# Reading a Designed Interface: A Helical Minibinder on a Response Regulator

The target is a response regulator from an unclassified *Variovorax*, possibly shown here as a single domain.

Target sequence: MNCVLVGDRHQGLGEGIRGLLESTFSAVVRVADAVSLVEGAARLQPEVVIVELALADGDLRRLVTALRGAAPSAKVLLLSAHDQSGVAALALDAGVDGFVLKRLIAGDLLAAIDALLAGDRYVSSGVVV

Starting binder, 63 residues: SEEEEEMKEEVKGMTPEEFHKFIKEIEKDEDSEEERIIRILKYMRIFLQIHGGNAKALVKYFQ

The two are predicted to dock like this:
Amino acid sequence: MNCVLVGDRHQGLGEGIRGLLESTFSAVVRVADAVSLVEGAARLQPEVVIVELALADGDLRRLVTALRGAAPSAKVLLLSAHDQSGVAALALDAGVDGFVLKRLIAGDLLAAIDALLAGDRYVSSGVVV
Amino acid sequence: SEEEEEMKEEVKGMTPEEFHKFIKEIEKDEDSEEERIIRILKYMRIFLQIHGGNAKALVKYFQ
């Protein structure tokens, strides 16, 4: 059973991601806040957690640490509107497995999921790590 | 929905390569980034549905 958990504060983006992924995964669950994301990770043990950076409320390391504790085997994929290299570097340092720019979501989202599930790291092109 | 049927008509004859170019043009739009990204995700879902839901085939063309 392949499960993906999506954390996104704005309903439109999360619903779009869920609609796209439902053809590939058995279950795609969306939550709108960090507490629900960590609780959902613990309960569902998803293969991938996709989280928009804004959901971390400025403390990405704390969120990633909580997700790792809740679902140790889950791959963590961060979606970000920020294409500055400092943001990606901070995200990787915080322990995410992948970093995707939202503006490149068409080319990168599905590729990142495939890479993460294969055990590889993924970072959107155009971002210097 | 009526919007989604129009989107389906827009893309239903495209090859994956043509669809890739189509999405790349939308990515260049300067209007609301959030609305643009949501529209892209809808097009991708619709295109996958037309092609039997094979996401791996689509990823190949976006590389």

The structures below are computed models, and every verdict on binding derives from a predicted score for the interface; nothing was measured.

## Helix 3 beside target residues 102 to 105

The first mutant tested Glu33Trp/Leu48Tyr on the starting design, which served as the first incumbent, meaning the best design so far. Both positions lie on the binder's helix 3. Glu33 made only light contact with the target's Arg103, and Leu48 only grazed Leu20 and Ser23. The pair was disfavored by the calculation, so the starting design remained the incumbent. Trp33 did gain contact, lying against the target's Ala81 and Lys102, while Tyr48 kept only a slight touch on Ser23. One possible reason is that tryptophan removed a negative charge from beside the basic Arg103.

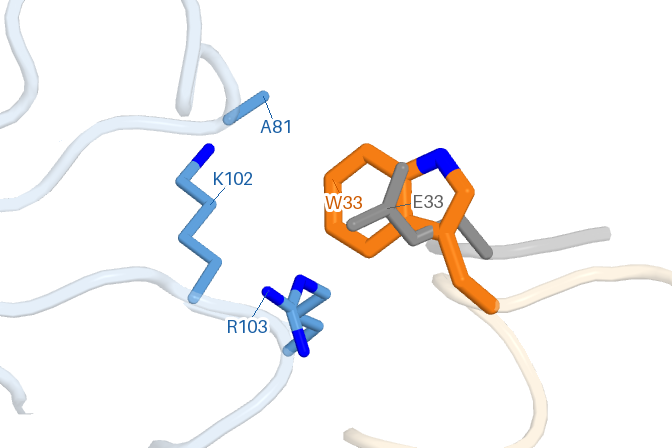
Close-up of Glu33Trp, with the old side chain in gray, the new one in orange and the target's Ala81, Lys102 and Arg103 in blue. Each close-up shows one of several predicted models, with close polar atoms joined by dashes; some don't hold up in repeat predictions, and the text doesn't count them.

The next mutant, Ile37Asn/Ala55Met, joined a helix 3 position to one on helix 4. Ile37 rested on the target's Lys102 and Ile105; Ala55 had slight contact with Thr24 and Leu110. This mutant scored above the incumbent and took its place, so both replacements were carried forward. The Asn37 side chain hydrogen-bonded to the backbone of Lys102 and still met Ile105, and Met55 made fuller contact with Thr24 and Leu110. Glu33, though unchanged, now reached Lys102 and Arg103, with a hydrogen bond to the backbone of Arg103. A polar side chain at 37 and a longer nonpolar one at 55 may each have helped, but they were not tested apart.

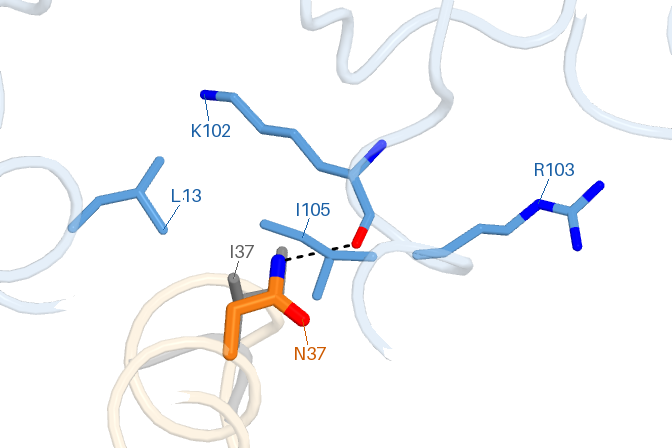
Close-up of Ile37Asn beside the target's Leu13, Lys102, Arg103 and Ile105.

## The middle of helix 3

Leu41Gln/Met55Asn was built on the new incumbent. Leu41, midway along helix 3, lay against the target's Gly16, Ile17 and Ile105, and Met55 covered Thr24 and Leu110. The mutant was predicted to be strongly deleterious, and the incumbent stood. The model no longer placed the binder reliably, so no new contacts could be read. Both replacements put a polar amide where a nonpolar side chain had met nonpolar target residues, a likely cost that cannot be divided between them.

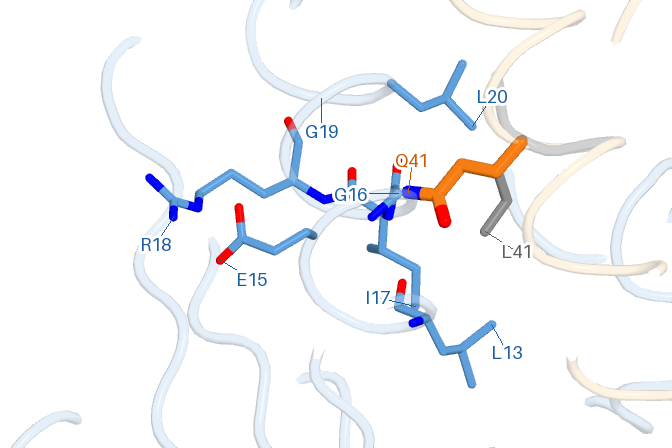
Close-up of Leu41Gln, laid onto the earlier design's pose, near the target's Gly16, Ile17 and Leu20.

Asn37Gly/Leu41Ala shortened two helix 3 side chains: Asn37, with its hydrogen bond to the Lys102 backbone and its contact with Ile105, and Leu41, with its contacts to Gly16, Ile17 and Ile105. The result scored far below the incumbent, which was kept. Again no dependable pose emerged. Glycine has no side chain to make the hydrogen bond, and alanine offers much less nonpolar surface than leucine; either loss, or both, could be responsible.

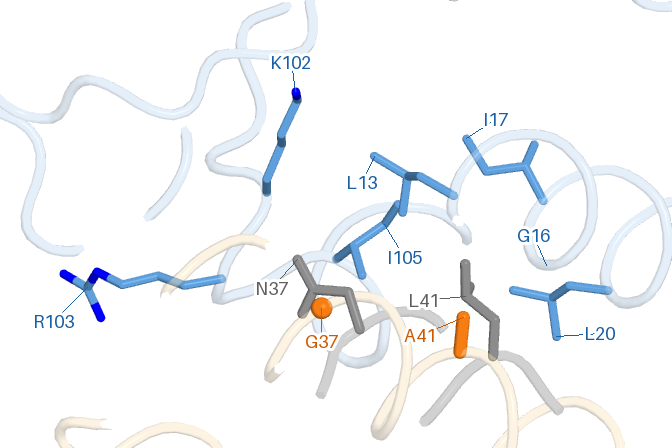
Close-up of Leu41Ala and Asn37Gly with the target's Ile17, Lys102 and Ile105.

In Glu27Leu/Leu41Gln, the first replacement sat on helix 2, where Glu27 lightly touched the target's Arg103, Ala106 and Gly107. The second returned to Leu41 and its contacts with Gly16, Ile17 and Ile105. The calculation strongly disfavored the pair, and neither replacement was kept. The binder's placement was once more unreliable. The polar glutamine at 41 is a plausible cause, since it had also been present in an earlier failure with a different partner, but a contribution from Leu27 cannot be excluded.

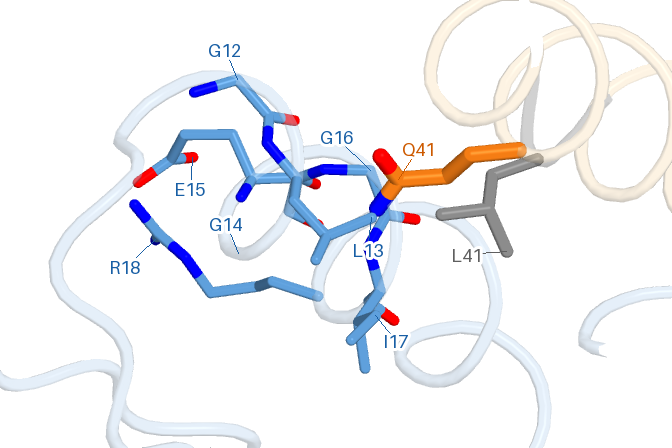
Close-up of Leu41Gln, laid onto the earlier design's pose, with the target's Gly12, Gly16 and Ile17.

## Charged and nonpolar contacts across helices 3 and 4

Arg45Asp/Lys56Arg altered two basic residues. Arg45, on helix 3, lay along the target's Gly19 and Leu20; Lys56, on helix 4, formed a salt bridge with Asp114. The mutant fell far below the incumbent in predicted score and was set aside. Asp45 retained contact with Leu20 but not Gly19, while Arg56 preserved the salt bridge. Glu34, itself unchanged, lost its contact with His10. Since position 56 kept its interaction, the shorter, oppositely charged side chain at 45 is the likelier source of trouble.

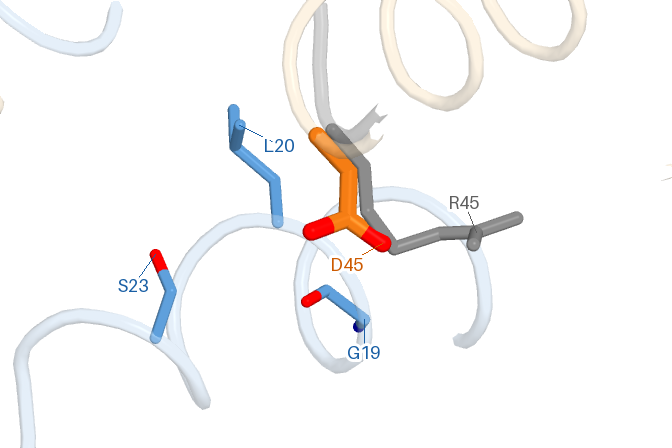
Close-up of Arg45Asp with the target's Gly19, Leu20 and Ser23.

Met44Leu/Lys56Ser came next. Met44, on helix 3, touched the target's Leu20, Ala106 and Leu110, and Lys56 held its salt bridge with Asp114. This mutant was predicted to be neutral, and the incumbent was retained. Leu44 kept contact with Leu20 alone, whereas Ser56 exchanged the salt bridge for a hydrogen bond to Asp114. Both sites thus preserved their general character, nonpolar at 44 and polar at 56, which may be why the score hardly moved.

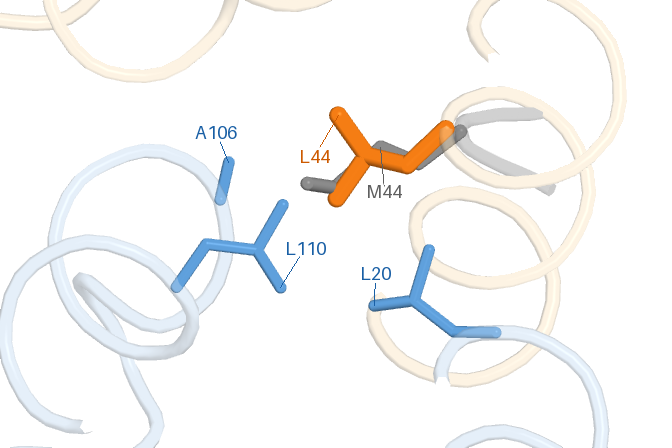
Close-up of Met44Leu with the target's Leu20, Ala106 and Leu110.

Glu27Leu/Val59Phe combined the light helix 2 contact with Arg103, Ala106 and Gly107 with a helix 4 residue, Val59, that lay on Leu110 and Ala111. It scored below the incumbent and was not adopted. Leu27 had no lasting contact. Phe59 kept both of valine's neighbors and added Asp114, but elsewhere Glu33 lost Lys102 and Lys56 lost its salt bridge. Those lost charged contacts may have outweighed the added aromatic surface.

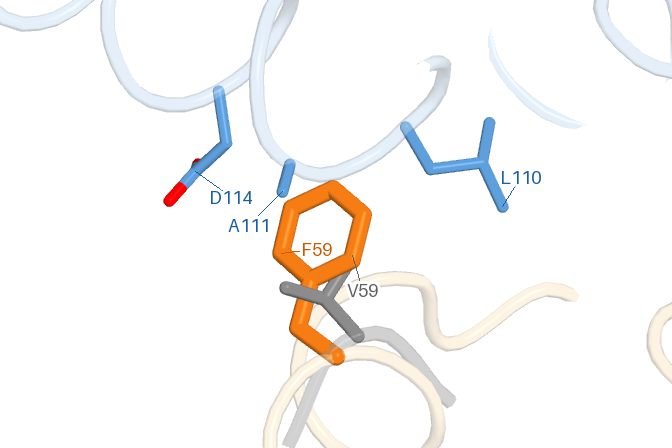
Close-up of Val59Phe with the target's Leu110, Ala111 and Asp114.

Asn37Tyr/Leu58Val revisited the residue bound to the Lys102 backbone and in contact with Ile105, and trimmed Leu58, a helix 4 residue with a faint touch on Leu110. The calculation disfavored the mutant, leaving the incumbent in place. Tyr37 spread over the target's Leu13, Lys102 and Arg103, but its hydrogen bond to Lys102 was gone, as were all of Glu33's contacts with Lys102 and Arg103. Val58 no longer held any steady contact. The bulky aromatic ring may have displaced the polar interactions here.

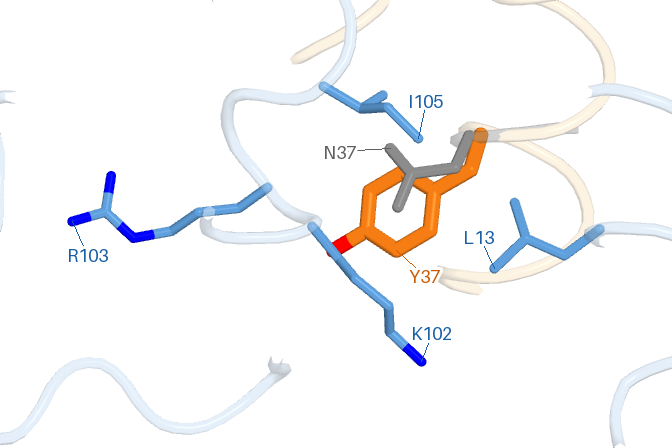
Close-up of Asn37Tyr with the target's Leu13, Lys102, Arg103 and Ile105.

## The ends and center of the two helices

Ile40Phe/Gln63Leu paired a helix 3 residue lying on the target's Ala106 with the binder's last residue, Gln63, which brushed Gly107 and Ala111. The mutant was predicted to be strongly deleterious, so Ile40 and Gln63 stayed. No trustworthy pose was left to interpret. Phenylalanine may be too large for the space beside Ala106, though the effect of Leu63 was not separated.

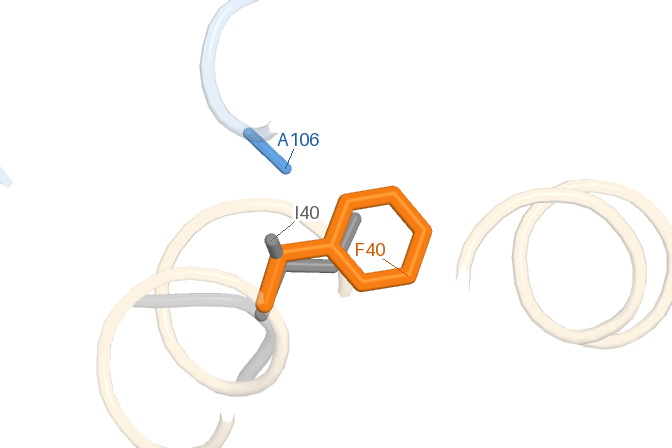
Close-up of Ile40Phe with the target's Ala106.

Glu34Lys/Arg45Ser involved two charged residues on helix 3: Glu34, in contact with His10, and Arg45, in contact with Gly19 and Leu20. Its score dropped far below that of the incumbent, which remained unchanged. The model gave no reliable placement. Lysine reversed the charge at 34, and serine removed both length and charge at 45; this mutant cannot say which mattered more.

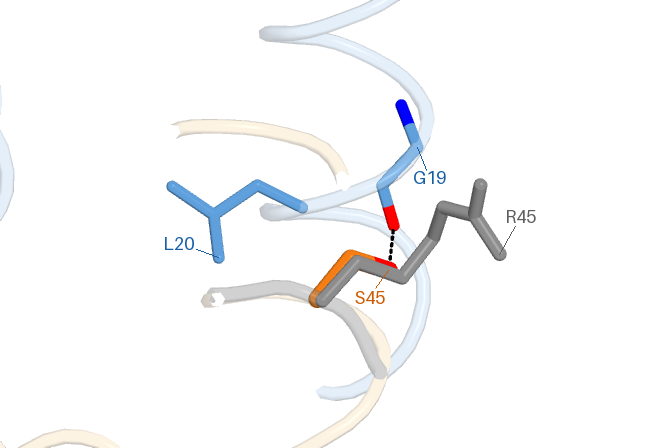
Close-up of Arg45Ser with the target's Gly19 and Leu20.

Leu41Ala/Lys56Leu cut back the side chain against Gly16, Ile17 and Ile105 and replaced the lysine paired with Asp114. The outcome was strongly disfavored by the calculation, and the incumbent held. With no dependable pose, contacts could not be compared. Lost nonpolar surface at 41 and a lost charge partner for Asp114 are both reasonable suspects.

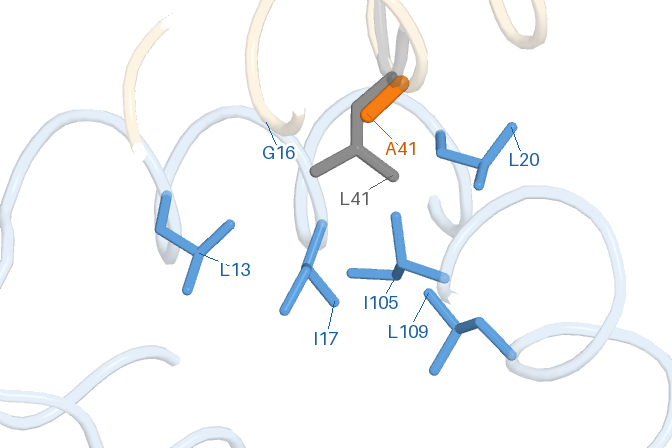
Close-up of Leu41Ala, laid onto the earlier design's pose, with the target's Gly16, Ile17 and Ile105.

Val59Ala/Gln63Ile acted at the far end of the binder, where Val59 covered Leu110 and Ala111 and Gln63 brushed Gly107 and Ala111. It was predicted to be deleterious and was dropped. Ala59 reached only Leu110, Ile63 had no steady contact, and the Lys56 salt bridge disappeared. Alanine's smaller nonpolar surface probably contributed.

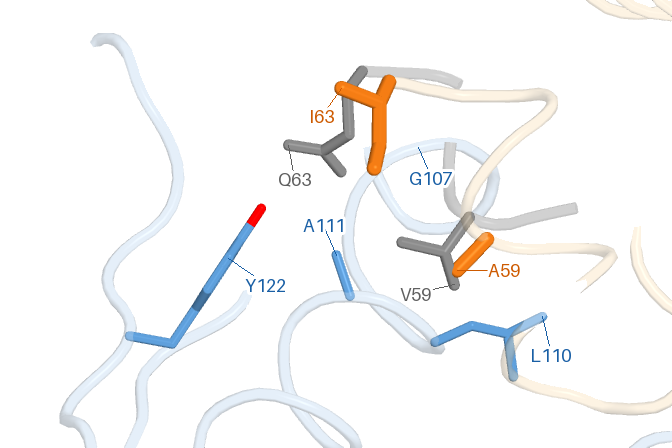
Close-up of Val59Ala and Gln63Ile with the target's Gly107, Leu110 and Ala111.

## Helix 4 and its neighbors

Leu58Met/Phe62Leu changed two helix 4 residues, Leu58 with its faint touch on Leu110 and Phe62 lying on Ala106 and Gly107. The pair was favored by the calculation and became part of the incumbent. Met58 settled against Leu110, and Met55 gained Ile113, while Leu62 barely met Ala106. Methionine's added reach at 58 may have more than repaid the contact lost at 62.

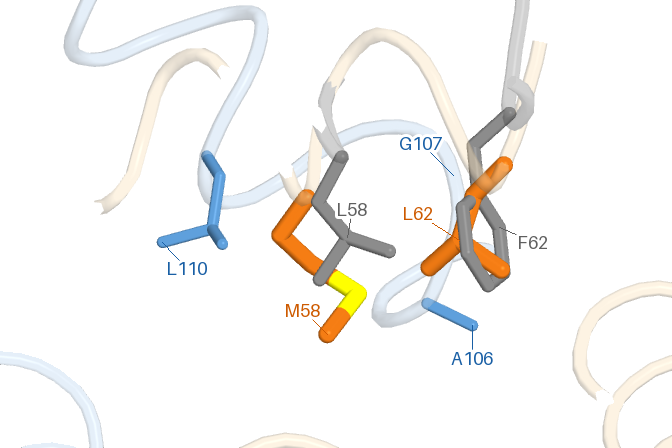
Close-up of Phe62Leu and Leu58Met with the target's Ala106, Gly107 and Leu110.

Leu48Met/Tyr61Ile followed. Leu48 only grazed Leu20 and Ser23, and Tyr61, on helix 4, had no steady target contact. The mutant was predicted to be beneficial, and both replacements entered the incumbent. Yet Met48 touched the same two residues just as lightly, and Ile61 touched none. The contacts do not explain the gain.

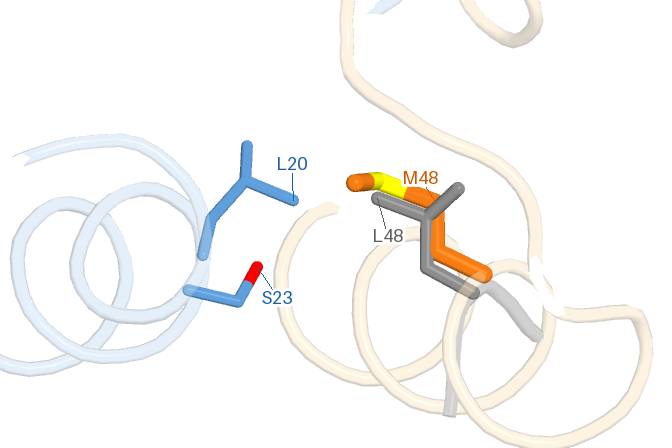
Close-up of Leu48Met with the target's Leu20 and Ser23.

Asn37Glu/Met55Glu placed acids at two contact sites: Asn37, bound to the Lys102 backbone and touching Ile105, and Met55, now covering Thr24, Leu110, Ile113 and Asp114. It scored below the incumbent, which was preserved. Glu37 still met Lys102 and Ile105 but without the hydrogen bond, and Glu33 lost its contacts with Lys102 and Arg103. Glu55 sat near the like-charged Asp114, a probable source of repulsion.

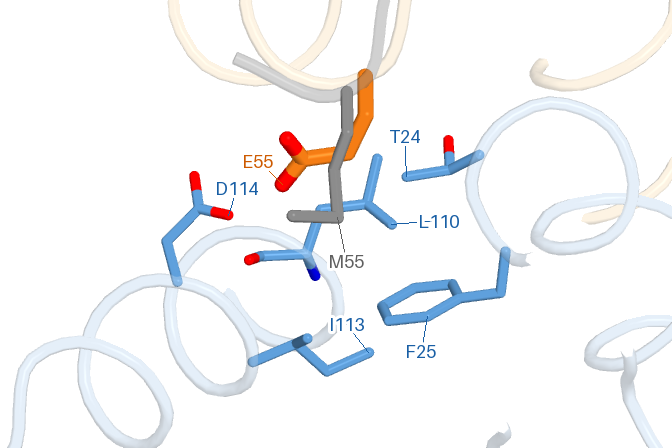
Close-up of Met55Glu with the target's Thr24, Leu110, Ile113 and Asp114.

Gly53Ile/Val59Ile joined a loop residue without steady target contact to Val59, which rested on Leu110 and Ala111. This mutant scored above the incumbent, and both replacements were accepted. Ile53 still touched nothing steadily; Ile59 added Asp114 to valine's contacts, and Leu62 regained firm contact with Ala106. Isoleucine's slightly larger nonpolar surface at 59 may have helped, though any effect of Ile53 remains unresolved.

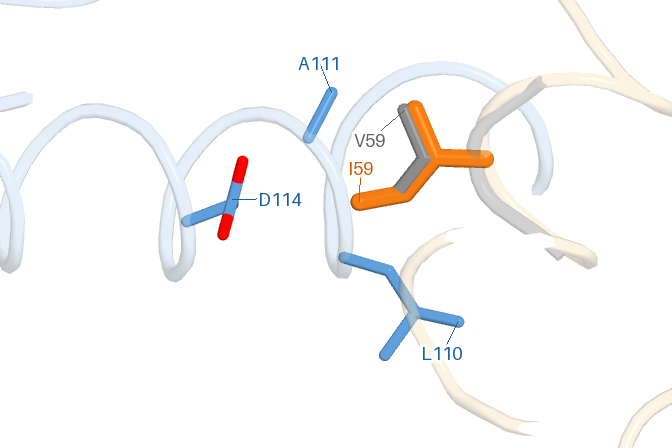
Close-up of Val59Ile with the target's Leu110, Ala111 and Asp114.

That last incumbent was the best design overall, with a predicted score far above the start.

Final binder: SEEEEEMKEEVKGMTPEEFHKFIKEIEKDEDSEEERNIRILKYMRIFMQIHGINMKAMIKILQ

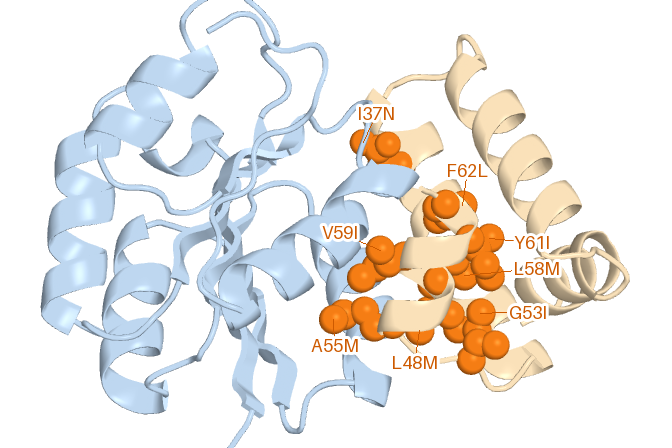
The whole final complex, with the target in pale blue, the binder in pale orange and the side chains that differ from the start as orange spheres.

## What this target wants from a binder

The predictions most consistently favored leucine at binder position 41, against the target's Gly16, Ile17 and Ile105. Glutamine and alanine there accompanied large losses with every partner tried. Nearby, isoleucine at 40 and methionine at 44 supplied nonpolar contact; leucine at 44 appeared tolerable.

At 37, asparagine was favored for its hydrogen bond to the Lys102 backbone, and glycine, tyrosine and glutamate all appeared in poorer mutants. Glu33 suited the basic Lys102 and Arg103. Keeping Glu34 near His10 and Arg45 along Gly19 and Leu20 was also favored, though those sites were never tested alone.

On helix 4, the predictions favored methionine at 55 and 58, isoleucine at 59 and leucine at 62, facing Leu110 and its neighbors. At 56, a polar partner for Asp114 seemed suitable, either lysine or serine. The patterns to avoid were polar or shortened side chains at 41, acid beside Asp114, and bulky aromatics added merely to increase contact. Because every mutant carried two replacements, these remain guides rather than isolated effects.